Q: Let's start with the design and how it sits. The target is a DUF6894 domain-containing protein from Alphaproteobacteria, and the binder is a 93-residue minibinder.
Target sequence: MPHYHLNIYNGHGDTPDAEGRDFPDQAAAHEQAIAGIRSMLSEEALTGAIDLCGRIEIVADDGAIVAVVPFSDAVAIRSPHPPA
Starting binder sequence: SMFESINLSKDDMILGLKIMEEVLEEDPDISLLEFAKRMREKVEAQASGSTMEKLLMAAMQVLNLAKVKGGGSKKALRSVVNNMRRLVKKALQ

This is the structural model for those sequences.
């Protein structure tokens, strides 16, 4: 099973995933990154804010970044901005 | 490591780990929400100024990793804290 590190970069500083974990494939790591972002944003929303300025980088053991998952990829935001 | 990104001293790393382990020992089935509350209470009771701010940030990073690595399960939280214990022991050698 491929081994990936899900490193978090947001407005509260970097949170490196030093240990990583095994995934069945890259798609599974991507799904875990999406789920993790949704969990983080939902908790932040309890305090009255949502900050989409962030990303998770999925990194292989050799240091190669195999995917970049912006927080905005995890959610769909609908704005109530009426046209002028 | 998370402690390196926060620039915690050796003493602060020991204190942070001690507090996290106390919270988990007191309630081994603690939810992430309750872990965050108790971490805040204990850190504010035992630290001040820059140290307090850094330890609160470390607790946030532990919670973020538990959410990302294991979907926010209680098992994921314990795994992240156990890994942190191993990293702190290595840094102190």
Where do the two chains meet?

A: Mostly along the binder's helix 3, with help from its N-terminal loop and helix 4. On the target, the site combines a loop running from N10 to R21, a helix carrying Q32, G36, S39, M40 and E43, and strand residues L6, I8 and I56. In the starting design, the binder's V68 lies against L6, I8, G36, M40 and I56, and its backbone hydrogen-bonds to Q32. K67 pairs with E43, K69 with D17, and R86 on helix 4 with E19. N64 rests on M40, L65 touches T15 and D17, and M2 touches T15, while S5 and Q61 hydrogen-bond to the backbone of D14. Every structure and every binding outcome discussed here comes from a structure prediction model, not from an experiment, so whether any of these designs really binds is unknown.

Q: Take K69->G first, near the end of helix 3. K69 forms a salt bridge with the target's D17 and hydrogen-bonds to the backbone of G20. Should the mutant be considered a predicted downgrade from the starting design?

A: No, an upgrade, and a large one by prediction. G69 gives up the salt bridge and the side chain's hydrogen bond, but its backbone still hydrogen-bonds to R21. Elsewhere, M2 shifts from T15 to P16, while the binder's R40 and L63 now reach E43. Those gains are modest beside what is lost, so the contacts don't fully explain the result. K69->G is carried forward in the running best.

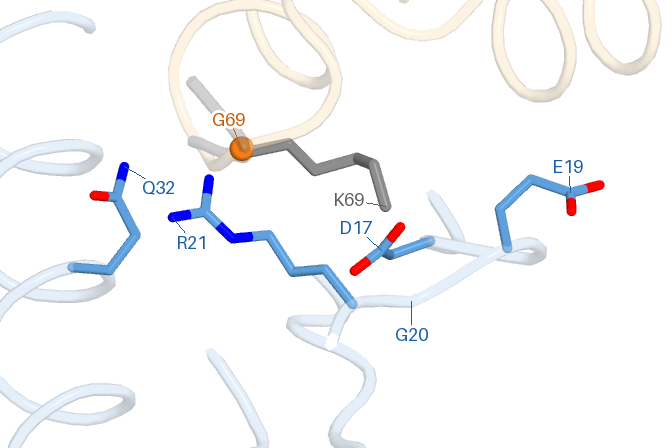
K69->G, with the old side chain in gray, the new residue in orange and target residues D17, E19, G20, R21 and Q32 in blue. The close-ups each come from a single predicted structure, whose polar contacts are dashed; a bond that most other predictions lack is treated as absent in the text.

Q: Next door is G70->L, in the loop after helix 3. G70 has no steady contact with the target. What does the substitution do to the binder's predicted affinity?

A: Lowers it, by a wide margin in the model. The mutant has no dependable predicted placement on the target, so there are no new contacts to compare. Since G70 wasn't holding the target, the likelier problem is leucine's bulk in a spot occupied by the smallest residue. G70 stays.

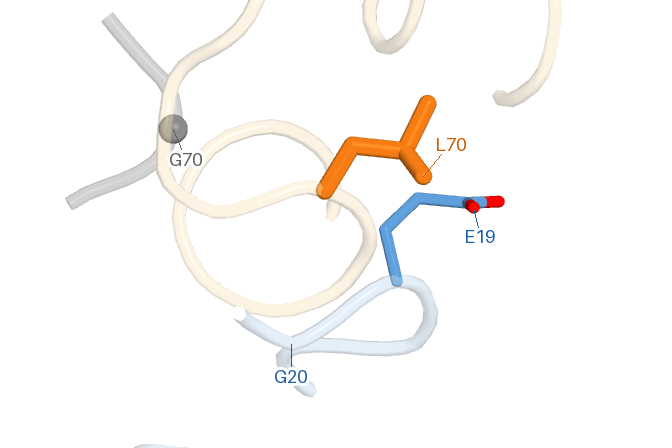
G70->L, laid onto the earlier design's pose, near target residues E19 and G20.

Q: Now L65->P, within helix 3, where the leucine sits against the target's D17. Does the mutant lose predicted affinity?

A: Yes, a great deal of affinity is predicted to be lost, and the model can't place the binder with confidence. Proline is a poor fit inside a helix because its ring restricts the backbone and removes a hydrogen-bond donor. The damage probably reaches beyond this one contact, to the helix that carries most of the interface. L65 remains in the running best.

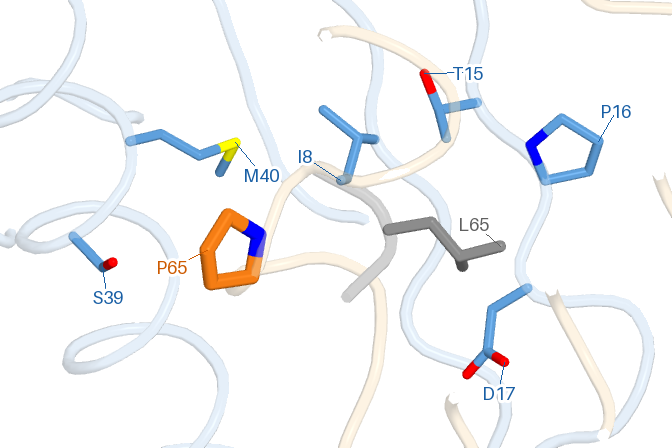
L65->P, laid onto the earlier design's pose, near target residues I8, T15, P16, D17, S39 and M40.

Q: What about M2->W, in the N-terminal loop? M2 currently rests on the target's P16. Is this mutant a predicted downgrade from the running best?

A: Yes, a steep downgrade by prediction, with no reliable pose. Tryptophan could in principle stack on a proline, but it is larger and more rigid than methionine. A plausible inference is that this part of the loop has no room for it. M2 is kept.

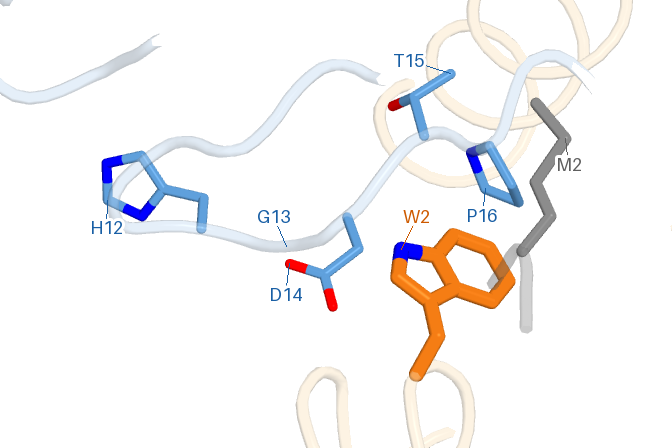
M2->W, laid onto the earlier design's pose, near target residues H12, G13, D14, T15 and P16.

Q: Back to position 65, with a gentler change: L65->I keeps the residue greasy and the same size. What happens to predicted affinity?

A: It falls sharply, according to the model, and the binding pose becomes uncertain again. Hydrophobicity and size are both preserved, so neither accounts for the drop. Isoleucine does branch closer to the backbone, which may spoil the fit, but the contact with D17 alone doesn't explain so large an effect. Leucine stays.

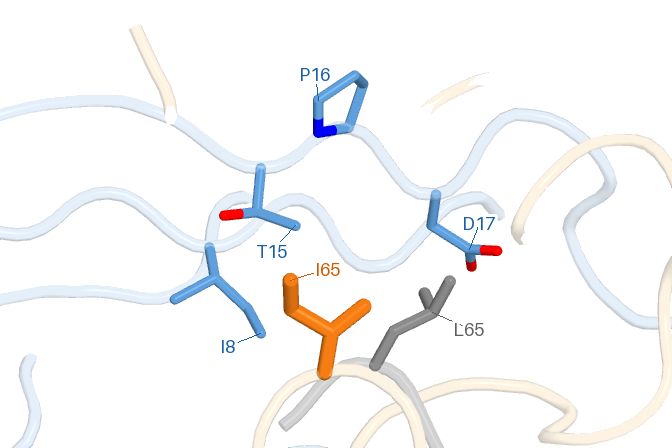
L65->I, near target residues I8, T15, P16 and D17.

Q: V68->F enlarges a helix 3 side chain that sits against the target's L6 and I8. Is the mutant expected to lose affinity?

A: Yes, and heavily, in the model's estimate. V68 is tucked against strand residues while its backbone hydrogen-bonds to Q32. With phenylalanine, the model finds no trustworthy arrangement of the two chains. The new residue is just as nonpolar, so its extra size is the natural suspect. The running best keeps V68.

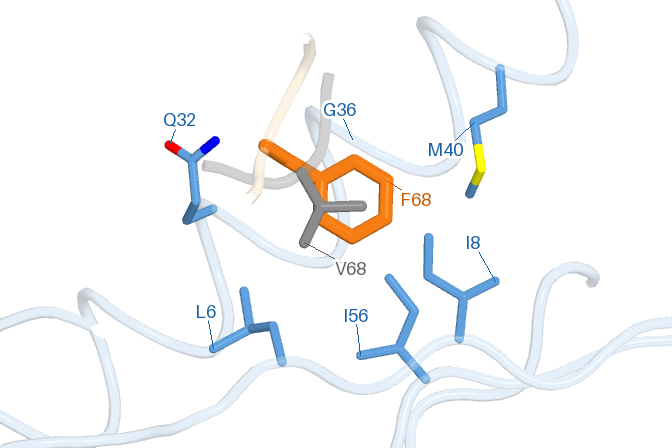
V68->F, near target residues L6, I8, Q32, G36, M40 and I56.

Q: K67->R swaps one positive charge for another on helix 3. K67 pairs with E43, hydrogen-bonds to S39 and lies along M40. Would you call the mutant a predicted downgrade?

A: Yes, a plain downgrade by prediction, though not a collapse. R67 keeps the salt bridge with E43 and the hydrogen bond to S39, and its backbone gains a hydrogen bond to Q32. What disappears is the contact with M40, which may be the cost of fitting the bulkier arginine head group. K67 is retained.

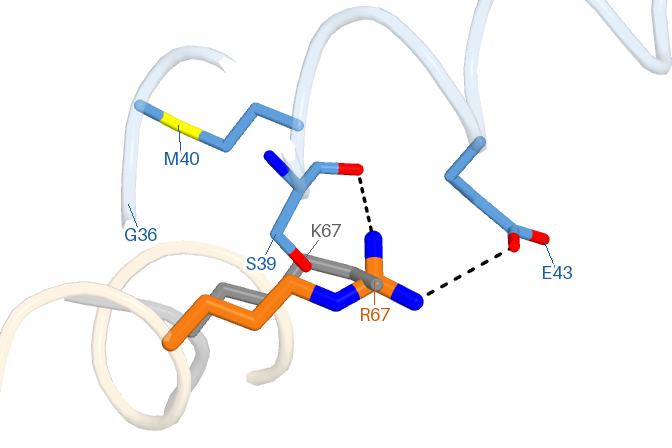
K67->R, near target residues G36, S39, M40 and E43.

Q: And K67->Q at the same position, which keeps a polar side chain but drops the charge? What does that do to predicted affinity?

A: Lowers it dramatically, with no pose the model can stand behind. Glutamine can still hydrogen-bond, but it can't form a salt bridge with E43. The missing positive charge is the simplest inference for why this change is predicted to hurt far more than arginine does. Lysine stays in place.

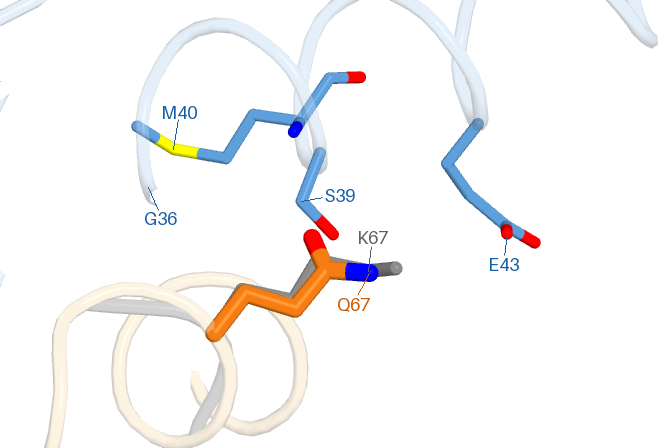
K67->Q, laid onto the earlier design's pose, near target residues G36, S39, M40 and E43.

Q: N64->D puts a negative charge on helix 3, where the asparagine sits against the target's M40. Does the mutant lose predicted affinity?

A: No, it is predicted to gain affinity, and clearly so. D64 keeps the contact with M40 and adds hydrogen bonds to N10 and H12. Around it, M57 and M60 now touch H12, and S5 hydrogen-bonds to the backbone of D14. In exchange, M2 leaves P16, and both R40 and L63 let go of E43. The likely benefit is an acidic group facing polar partners. The running best now carries K69->G/N64->D.

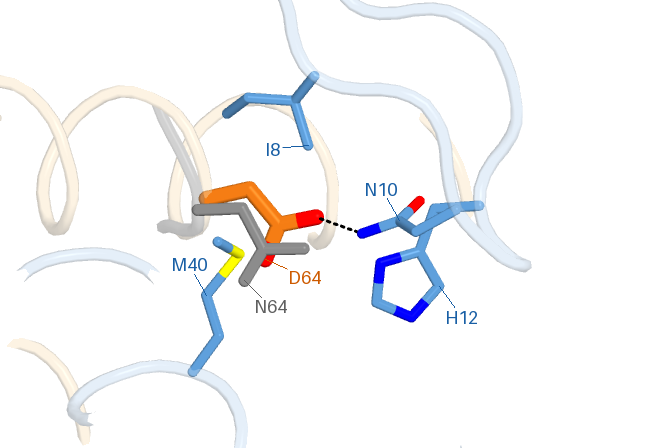
N64->D, near target residues I8, N10, H12 and M40.

Q: M57 now rests on the target's H12 from helix 3. Should M57->R be considered a predicted downgrade from this new running best?

A: Yes, a severe one in the model, which no longer settles on how the binder docks. Arginine replaces a flexible, uncharged side chain with a long, positively charged one. That charge, or the space its head group needs, seems poorly suited to the surroundings of H12, though without a firm pose this is only an inference. M57 stays.

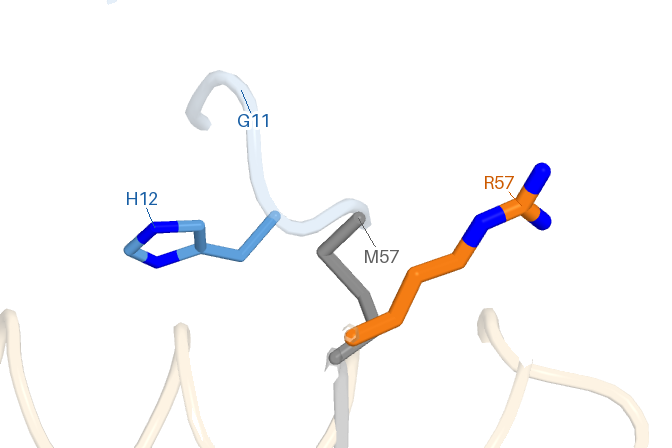
M57->R, laid onto the earlier design's pose, near target residues G11 and H12.

Q: N83->G moves us to helix 4, where the asparagine only grazes the target's A18 and E19. What is the predicted effect on affinity?

A: It goes down, plainly but not drastically. G83 still brushes E19, and L87 picks up A18, so the local contacts hardly change. Glycine makes a helix more flexible, and a less firmly held helix 4 could account for the predicted loss. N83 is kept.

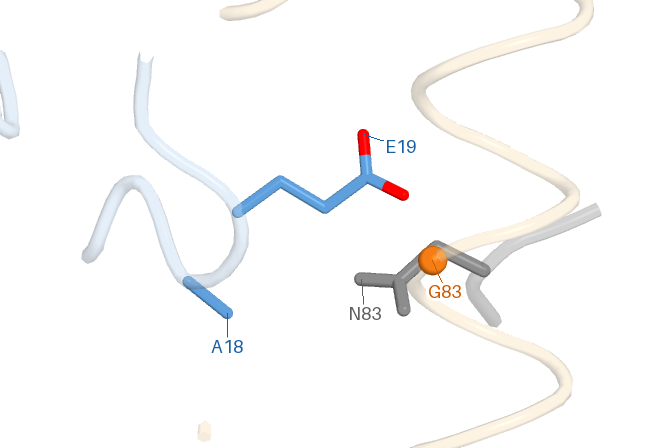
N83->G, near target residues A18 and E19.

Q: Position 68 again, this time with a small polar residue: V68->S. The valine now lies against L6, I8, G36 and I56. Does the mutant lose predicted affinity?

A: Yes, very much so, and the modelled pose is lost with it. Serine is smaller than valine and brings a hydroxyl group to a largely greasy patch of the target. Either difference could matter, and this mutant can't separate them. V68 stays in the running best.

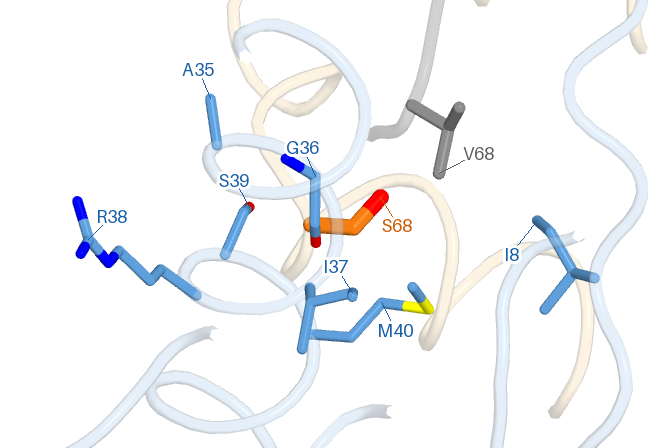
V68->S, laid onto the earlier design's pose, near target residues I8, A35, G36, I37, R38, S39 and M40.

Q: Then V68->A is a useful companion, since alanine is small but not polar. Is it a predicted downgrade too?

A: Yes, again a large one by prediction, without a convincing placement. Alanine adds no polar group, so lost bulk appears to be enough to cause trouble here. Taken with phenylalanine, this suggests a site that suits valine's size and punishes departures either way. V68 is retained.

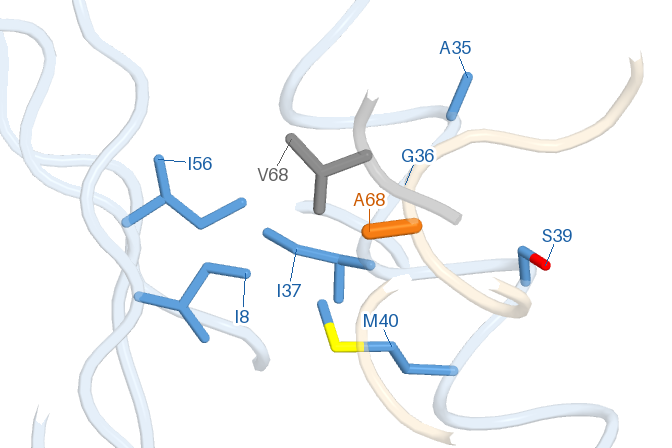
V68->A, laid onto the earlier design's pose, near target residues I8, A35, G36, I37, S39, M40 and I56.

Q: L33->Y sits on helix 2, at the edge of the interface, where the leucine just grazes the target's E43. What does the mutant do to predicted affinity?

A: Nothing meaningful; the model has it holding steady. Y33 makes the same faint contact with E43. N83 gains a hydrogen bond to E19, but that brings no clear predicted benefit. A peripheral position like this probably has little leverage. L33 stays, as the change offers no improvement.

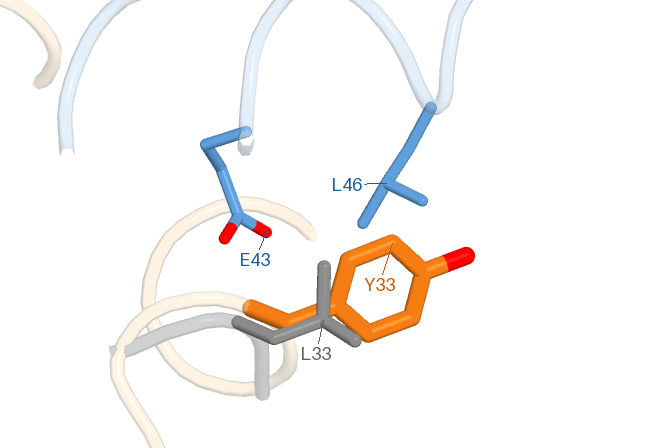
L33->Y, near target residues E43 and L46.

Q: D64->E lengthens the acidic side chain that came in with N64->D. The charge is unchanged. Is the mutant predicted to lose affinity?

A: Yes, some affinity is predicted to be lost. E64 still hydrogen-bonds to N10 and H12 and still touches M40. There are even additions elsewhere: M2 meets P16, K67 hydrogen-bonds to S39, and K75 touches E19. The listed contacts therefore don't explain the drop; the longer side chain may simply fit less comfortably. D64 is kept.

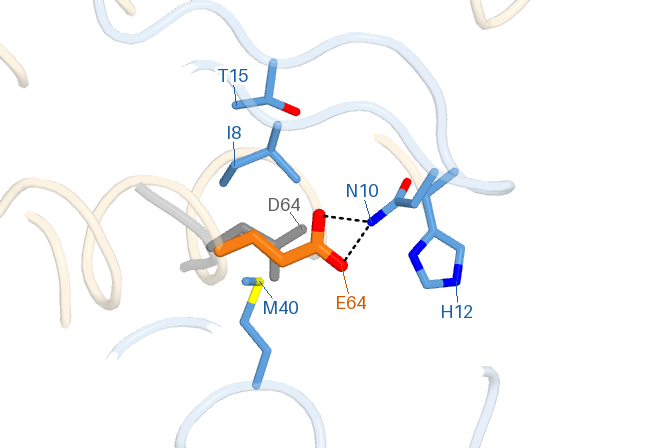
D64->E, near target residues I8, N10, H12, T15 and M40.

Q: L63->K introduces a positive charge on helix 3. In the running best, L63 has no steady hold on the target. Would the mutant count as a predicted downgrade?

A: No, an upgrade, and a large one in the model's ranking. K63 lies against E43 and forms a salt bridge with it, joining K67 at the same acidic residue. M2 also returns to P16, K67 hydrogen-bonds to S39, and K75 touches E19, while Q61 and L65 loosen their hold on T15. Opposite charges meeting at E43 are the most direct explanation. The running best becomes K69->G/N64->D/L63->K.

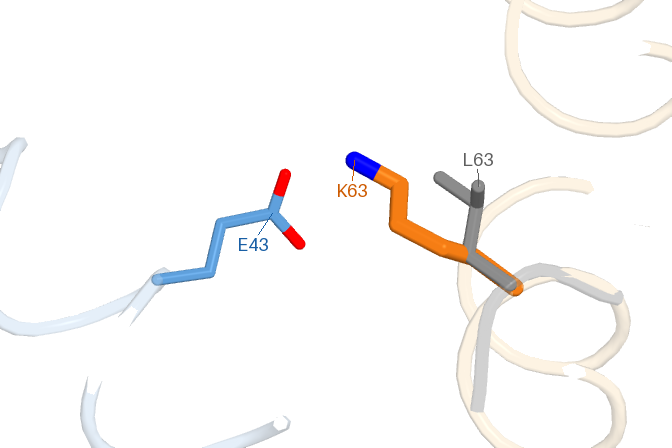
L63->K, near target residue E43.

Q: With that in place, D64->I replaces the acid with a greasy side chain. What does it do to predicted affinity?

A: Lowers it greatly, by the model's reckoning. I64 touches I8 and keeps M40, but the hydrogen bonds to N10 and H12 are gone, and M60 also loses its contact with H12. Isoleucine has no polar group to offer those partners, and the added greasy contact evidently doesn't compensate. D64 remains.

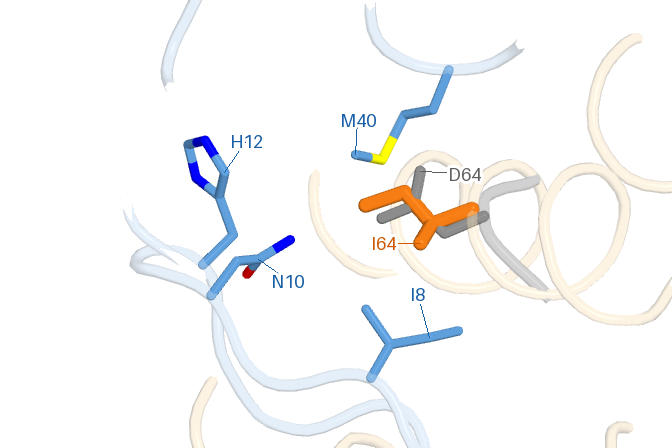
D64->I, near target residues I8, N10, H12 and M40.

Q: K67->R comes round again, now alongside N64->D and L63->K. Does the mutant lose predicted affinity this time?

A: No, predicted affinity is essentially preserved. R67 keeps the salt bridge with E43, the hydrogen bond to S39 and, unlike before, the contact with M40. That fits the earlier inference that losing M40 was costly, though the surrounding design has changed as well. With nothing gained, lysine stays.

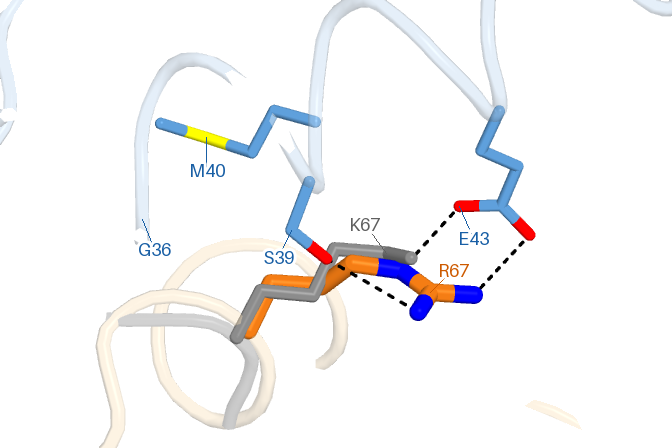
K67->R, near target residues G36, S39, M40 and E43.

Q: Last, M57->S, which trims the side chain resting on the target's H12. Is it a predicted downgrade from the running best?

A: No, essentially a lateral move in the prediction. S57 merely grazes H12, while Q61 rearranges: it gives up the backbone of H12, then hydrogen-bonds to T15 and to the backbone of D14 and touches G13. Those new contacts may offset the lost one. A small, uncharged residue seems tolerable here, but M57 is kept.

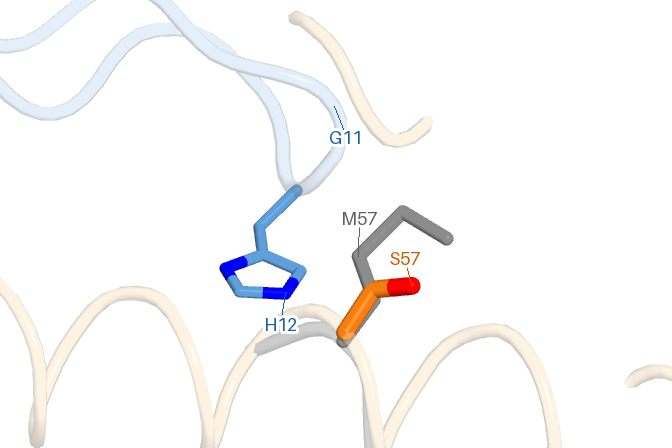
M57->S, near target residues G11 and H12.

Q: So which design finishes on top?

A: The one carrying K69->G/N64->D/L63->K, which is predicted to be far better than the starting design and has a confidently modelled interface.
Final binder sequence: SMFESINLSKDDMILGLKIMEEVLEEDPDISLLEFAKRMREKVEAQASGSTMEKLLMAAMQVKDLAKVGGGGSKKALRSVVNNMRRLVKKALQ

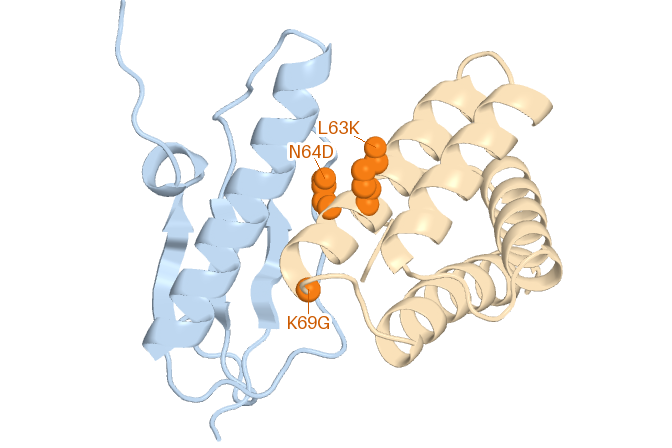
The whole final complex, with the target in pale blue, the binder in pale orange and the side chains that differ from the start as orange spheres.

Q: What, then, does this target want from a binder?

A: The predictions favor a well-formed helix 3 with a different kind of side chain at each key position. Position 68 needs valine against L6, I8 and I56: phenylalanine, serine and alanine are all predicted to fail badly. Position 65 favors leucine beside D17, with both proline and isoleucine costly. Position 67 needs a positive charge for E43; lysine is the safer choice, since arginine looks equal in one background and worse in another. A lysine at 63 adds a second partner for E43.

Position 64 favors a short acidic side chain that can reach N10 and H12. Aspartate is predicted to beat asparagine, glutamate to do less well, and isoleucine to do much worse. Near H12, position 57 accepts methionine or serine but not arginine, so positive charge isn't welcome everywhere. In the loops, the predictions favor methionine over tryptophan at position 2 and glycine over leucine at 70.

Glycine at 69 also looks favorable, even though it sacrifices a salt bridge with D17, and the contacts leave the reason open. It isn't a general license for glycine, which is predicted to hurt at position 83 on helix 4. Position 33, out at the edge, seems to matter little. Above all, the predictions favor matching charge at E43 and polarity at N10 and H12, while avoiding changes of size at V68 and anything that disrupts helix 3.